# Side-chain swaps in a minibinder against a bacterial transcriptional repressor

Target, a bacterial transcriptional repressor: MEATVKQKLVSEFIGKCRSEGLSVTPQRLLIYQALVDDTSHPSPEKVYQTLHADHPTISLATVYKTLETFQKHGLVSLVTTLHNTLRYDPKVKRHHHIVCVKCKKVIDLEDAELDALKIPKAVTRENNLIDYSVHFNVICAECREKK

Starting minibinder, 94 residues: SRTLRMAYRAVEEAIEKVDSGEFDEEKAELQEIIAKLKGENEEGYEFMKEFYGFFMQFYNVAKAGKASPRSKRKFKEFLQIVLNQLTRMIREAQ

Co-folded model of the target and the binder:
């Protein structure tokens, strides 16, 4: 991830915390930094492993709770996969994903047609749509060449 | 918000010393800054107090000669993010 993109995400995170009434604490900054630095859309366990070596006072439970708090306040988004695994993305704006069902890698997909999908009336008739995202489940080229 | 500006400069100086790990001056400055913030700026006090805890974790690893190049890079990036938050706090205290 480019340094300019990281700086923009951090600035937006700080601003959003303040508008949501969340304290911008060093622990929250460390956890957010770990999320931004990892382009693999990490799980809470992976974030914890990244941080624990340098910051042993951060517990796995703290990372789970912190990421859940971020998601509830719209500071990060939850990446939904077929494998029922919690994965987080610091990008909150609608964007889409390509997911390899074999190796589990997740690739960002930005596409204007996907952003402008006509939402079926079955969704909006009795529900208040908050957001949507499109996930394409694939077998990637690398996995297709493995047996 | 003179004390917050002192905090900003101390963190900025710490960034330059991450590779050497020789933070004894910045450690002492941060302790004084935290003491002054108590009673002046509660948000600044709470932020800098918690920051000092994470700073000391890195300080101890670096003092022991065990800070890896990767750990040093990550700590520099963390300090830069701390500067961003201090900038916002300084603006809001004006």
């Amino acid at each position: 991830m480019e340094a300019t993109v990281k700086q923009k995400l951090v600035s937006e995170f700080i601003g959003k915390c303040r508008s949501e009434g969340l304290s911008v604490t060093p622990q929250r900054l460390l956890i957010y930094q770990a999320l931004v630095d990892d382009t693999s859309h990490p799980s809470p366990e992976k974030v914890y492993q990244t941080l624990h070596a340098d910051h042993p006072t951060i517990s796995l439970a703290t990372v789970y709770k912190t990421l859940e708090t971020f998601q509830k306040h719209g500071l990060v988004s939850l990446v939904t996969t077929l494998h029922n695994t919690l994965r987080y993305d610091p990008k909150v704006k609608r964007h889409h994903h390509i997911v390899c069902v074999k190796c589990k890698k997740v690739i960002d997909l930005e596409d204007a047609e996907l952003d402008a999908l006509k939402i079926p009336k079955a969704v909006t008739r009795e529900n208040n749509l908050i957001d949507y995202s499109v996930h394409f489940n694939v077998i990637c080229a690398e996995c297709r060449e493995k047996k | 918000s003179r004390t917050l500006r002192m905090a900003y400069r101390a963190v900025e100086e710490a960034i330059e010393k991450v590779d050497s790990g020789e933070f004894d001056e910045e450690k002492a400055e941060l302790q004084e800054i935290i003491a002054k913030l108590k009673g002046e700026n509660e948000e600044g006090y709470e932020f800098m107090k918690e920051f000092y805890g994470f700073f000391m974790q890195f300080y101890n690893v670096a003092k022991a000669g065990k800070a890896s190049p990767r750990s040093k890079r990550k700590f520099k990036e963390f300090l830069q993010i701390v500067l961003n938050q201090l900038t916002r706090m300084i603006r809001e205290a004006q």

The site comprised a target helix bearing V10, S11, I14 and R18, a loop at V24 and T25, a helix running from P26 through D37, and the segment from D54 to I58. The binder faced it with helices 3 and 4.

All structures and binding effects described here were computed, not measured in a laboratory. Each mutant was compared with the template, the best design up to that point, and a swap was carried forward only where stated.

## F51L

F51L made predicted binding stronger. On binder helix 3, phenylalanine had rested against target P26, whereas leucine only grazed it. The reduced contact did not itself explain the gain, though the ring may have crowded the site. L51 entered the template.

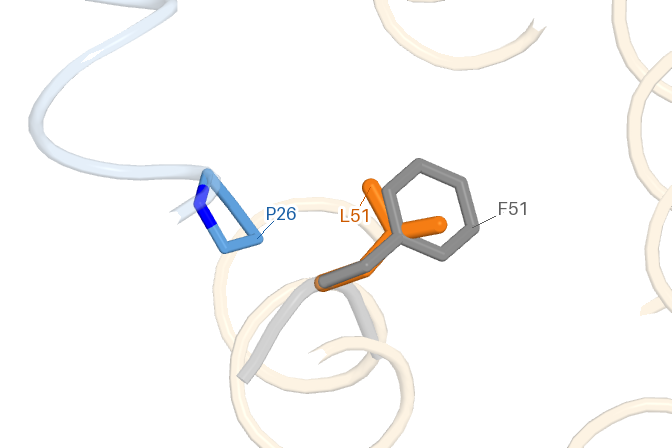
F51L beside target P26, with the old side chain gray, the new one orange and target residues blue. Throughout, dashed lines are the polar contacts of just the one model drawn; the description keeps to bonds found in a majority of the models.

## E50F

Mutant E50F behaved as a severely compromised binder in the prediction. The helix 3 glutamate had touched target P26 and hydrogen-bonded to the backbone of Q27. With phenylalanine, which cannot make that bond, the binder could not be placed reliably.

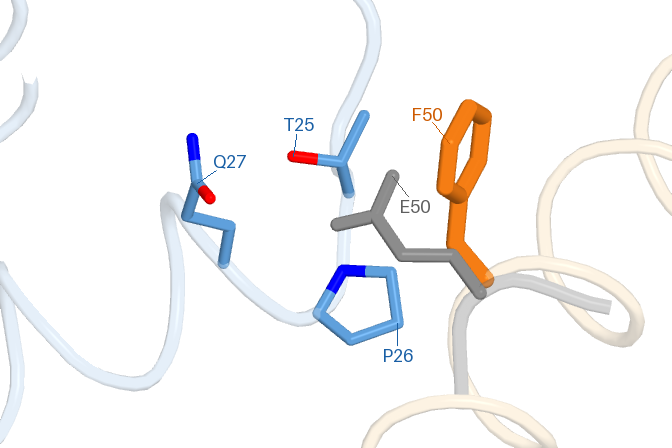
E50F beside target T25, P26 and Q27.

## E50I

Introducing E50I lowered predicted binding. Isoleucine kept the contact with target P26 but lost the Q27 backbone bond, and binder Q57 lost its hydrogen bond to target H55. Nonpolar contact apparently could not replace the polar attachment.

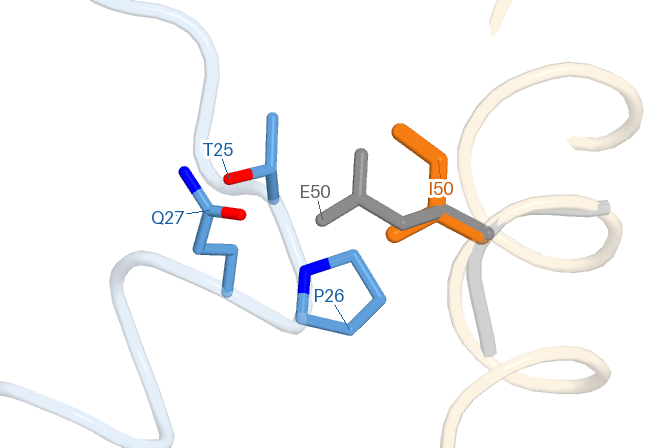
E50I beside target T25, P26 and Q27.

## F54H

The computed binding call for F54H was a large loss. From helix 3, phenylalanine had nestled among target P26, Q27, L30, H55 and I58. Histidine hydrogen-bonded to H55 but gave up P26 and Q27, while binder Q57 lost its own bond to H55. The pocket seemed to prefer a larger, nonpolar ring.

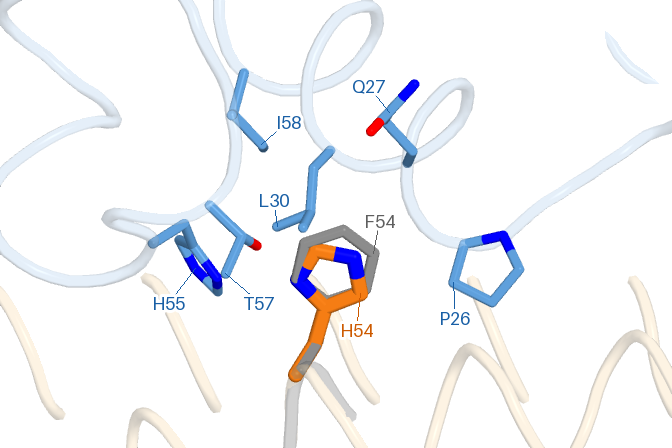
F54H among target P26, Q27, L30, H55 and I58.

## I81T

I81T probably made no real difference to predicted affinity. On helix 4, isoleucine had touched target V10, L29 and Q33. The smaller, more polar threonine retained V10 and L29, suggesting that packing against Q33 was dispensable.

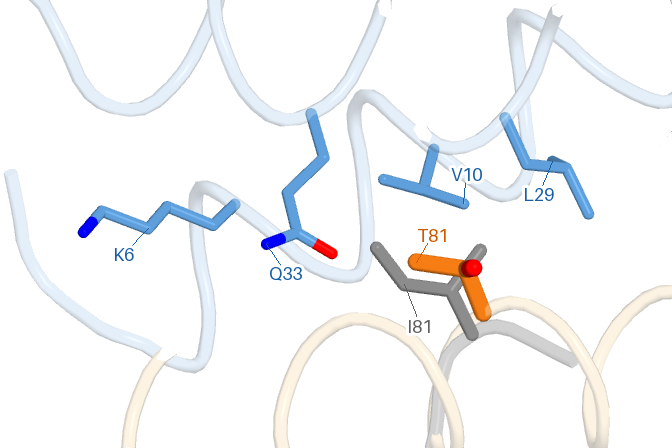
I81T near target V10, L29 and Q33.

## F78L

F78L made modelled binding weaker. The helix 4 phenylalanine had covered target P26, L29 and L30, whereas leucine met L30 and H55. Binder Q57 and S71 lost their hydrogen bonds to the target. New contacts, including a salt bridge from binder R70 to target D54, apparently did not compensate for those bonds and the ring's broad surface.

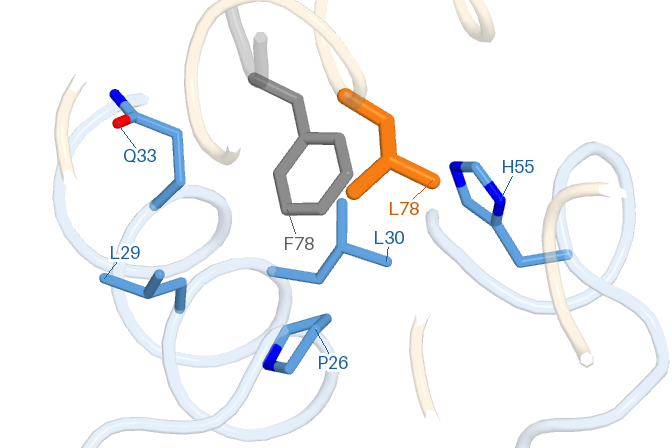
F78L among target P26, L29, L30 and H55.

## I81A

Mutant I81A behaved as an improved binder in the prediction. Alanine touched only target L29, giving up V10 and Q33. Backbone hydrogen bonds to target Q33 formed from binder E77 and F78, replacing one from K74, so the small side chain may have let helix 4 settle more favorably. A81 joined L51 in the template.

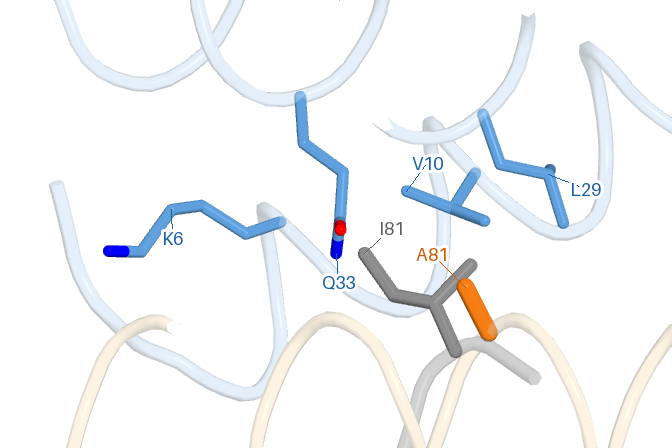
I81A near target V10, L29 and Q33.

## K74R

Introducing K74R left predicted binding about the same. The helix 4 lysine had formed a salt bridge with target D37 while lying near the like-charged target K6. Arginine touched target T50 instead, and neighboring contacts shifted. Losing both an attraction and a repulsion may have balanced out.

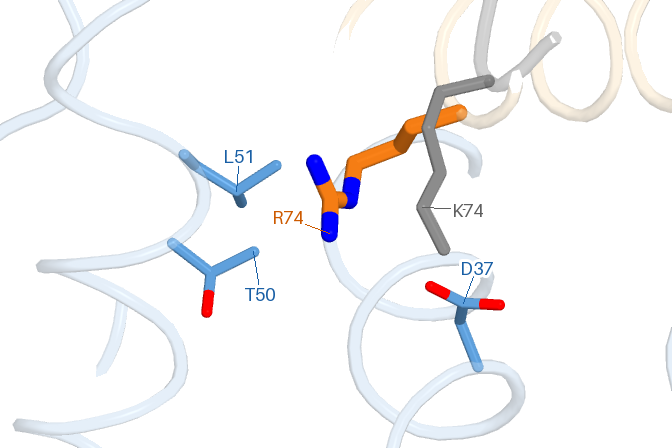
K74R near target D37, T50 and L51.

## E50I alongside A81

The computed call for E50I, now in the template carrying A81, was a large loss. Glutamate's bond to the target Q27 backbone was again unavailable, and this time no reliable bound arrangement emerged. The contacts did not explain why the penalty was greater here.

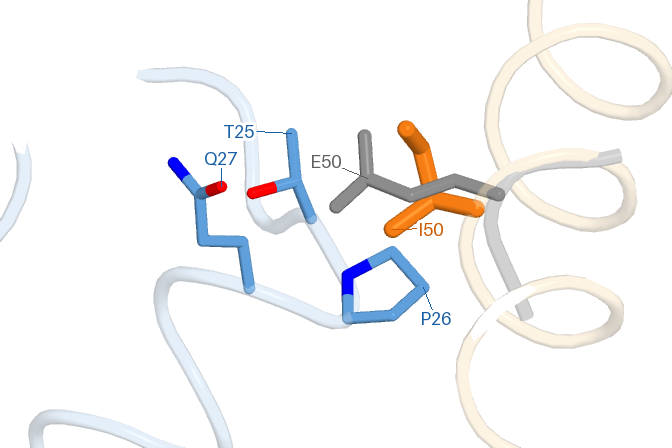
E50I laid onto the template's pose, beside target T25, P26 and Q27.

## A81E

A81E read as a probable large loss in predicted affinity. Glutamate touched target V10 in place of L29, and the backbone bonds from binder E77 and F78 to target Q33 disappeared. A longer, charged side chain likely suited this close, largely nonpolar patch poorly.

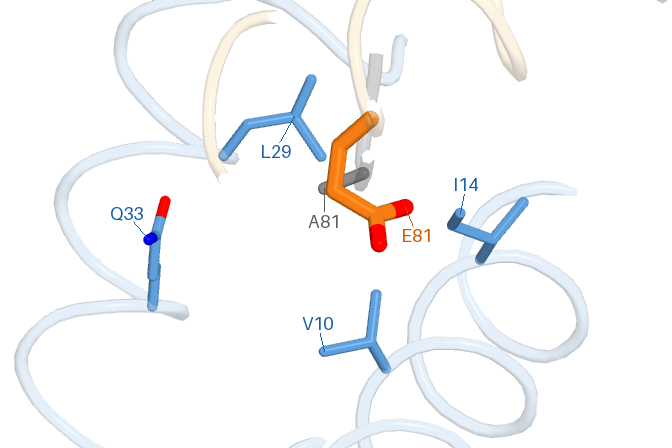
A81E near target V10, I14, L29 and Q33.

## F47M

F47M made predicted binding much weaker. The helix 3 phenylalanine had lain across target V24, T25, P26 and L29. With methionine, the binder's placement became uncertain, suggesting that a flexible chain could not substitute for the flat, rigid ring.

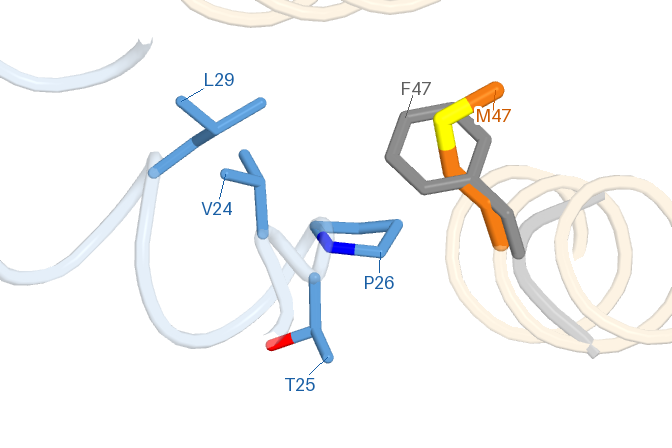
F47M laid onto the template's pose, beside target V24, T25, P26 and L29.

## S71R

Mutant S71R was predicted to behave as an improved binder. On helix 4, serine had offered target D54 a hydrogen bond. Arginine lay against D54, bonded to its backbone and formed a salt bridge, plausibly benefiting from both reach and charge. Binder R70 also paired with D54, and binder N84 bonded to target S11. R71 entered the template.

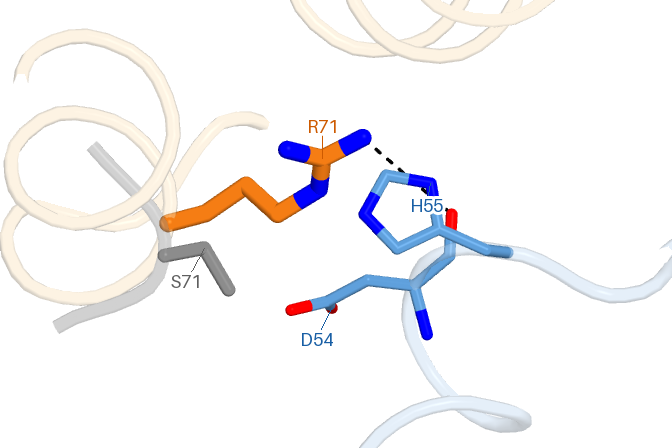
S71R beside target D54 and H55.

## V61A

Introducing V61A left modelled binding intact. Neither valine nor alanine at this helix 3 position made lasting contact with the target, which probably explained the tolerance.

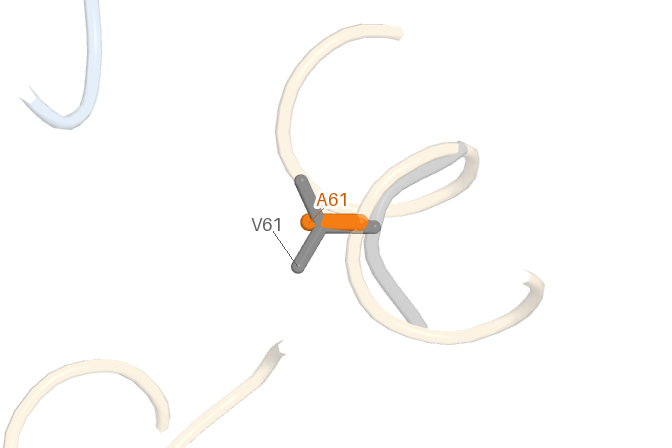
V61A, with no target residue close enough to be drawn.

## E50T

The predicted binding call for E50T was a loss. Threonine preserved contact with target P26 but not the Q27 backbone bond. Although polar, it was probably too short to reach, and so shared the shortcoming of phenylalanine and isoleucine.

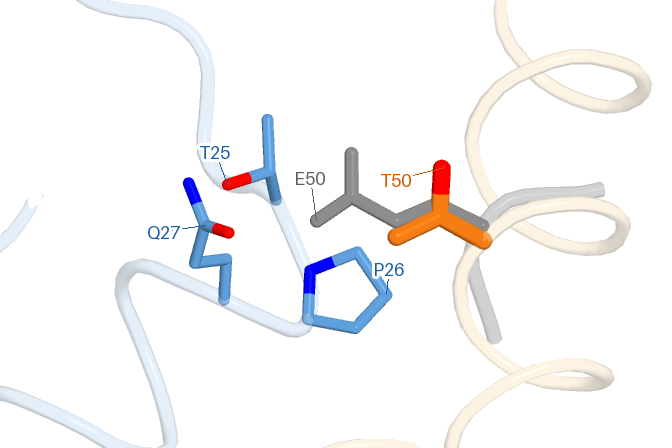
E50T beside target T25, P26 and Q27.

## A81L

The reading for A81L was a probable loss in computed affinity. Leucine added contacts with target V10 and Q33 to that with L29, yet hydrogen bonds from binder E77 to target Q33 and binder N84 to target S11 were lost. Its bulk may have held helix 4 away.

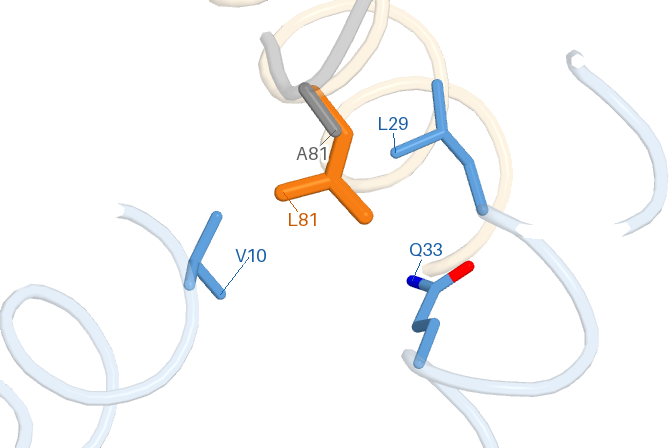
A81L near target V10, L29 and Q33.

## R88P

R88P made predicted binding no different. Late in helix 4, arginine had bonded to the backbone of target S11 and touched I14 and R18. Proline kept only R18, and binder N84 lost its contacts with target S11 and I14. These losses, together with proline's tendency to disrupt helices, left the neutral outcome unexplained.

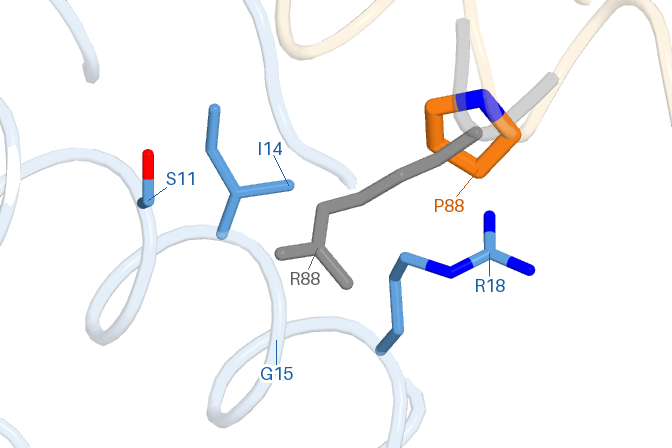
R88P near target S11, I14, G15 and R18.

## K74Y

Mutant K74Y behaved as a compromised binder in the model. Tyrosine touched target L30, Q33, A34, D37 and L51 and bonded to the backbones of L30 and A34. However, lysine's salt bridge to target D37 vanished, as did binder R70's bridge to target D54 and binder R71's bond to the D54 backbone. Accommodating the ring may have cost more than its contacts returned.

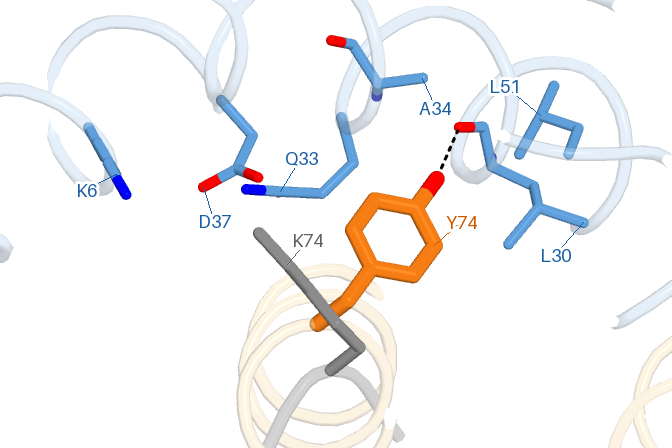
K74Y among target L30, Q33, A34, D37 and L51.

## F51L, I81A and S71R together

The best design overall carried F51L, I81A and S71R. It was predicted to bind far better than the start, with a confidently modelled interface.

Final sequence: SRTLRMAYRAVEEAIEKVDSGEFDEEKAELQEIIAKLKGENEEGYEFMKELYGFFMQFYNVAKAGKASPRRKRKFKEFLQAVLNQLTRMIREAQ

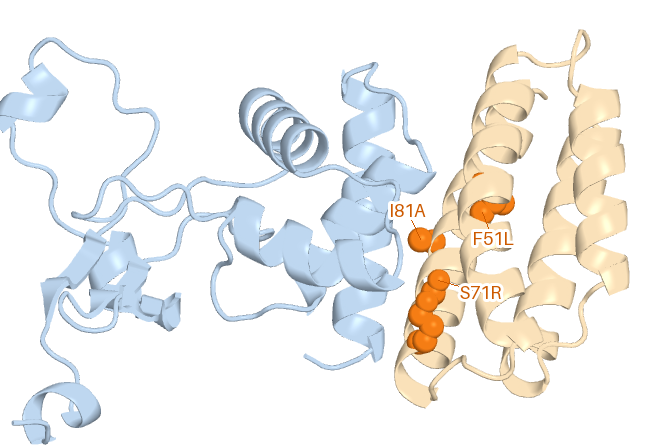
The final complex, with the target pale blue, the binder pale orange and the side chains changed by F51L, I81A and S71R as orange spheres.

## What the target wanted from a binder

The predictions favored phenylalanines at binder positions 47, 54 and 78, gathered around target P26, L29 and L30, and a glutamate at 50 able to reach the target Q27 backbone. Every swap tried at these positions lowered predicted binding. Beside this core, they favored less bulk: leucine over phenylalanine at 51, and alanine over larger or charged residues at 81.

At the edge, the predictions favored arginine at 71, facing target D54, and lysine or arginine over tyrosine at 74, while positions 61 and 88 tolerated the swaps tried. They argued against trading away the core rings or the glutamate's backbone bond, and against adding bulk that gained contacts at the expense of neighboring hydrogen bonds and salt bridges.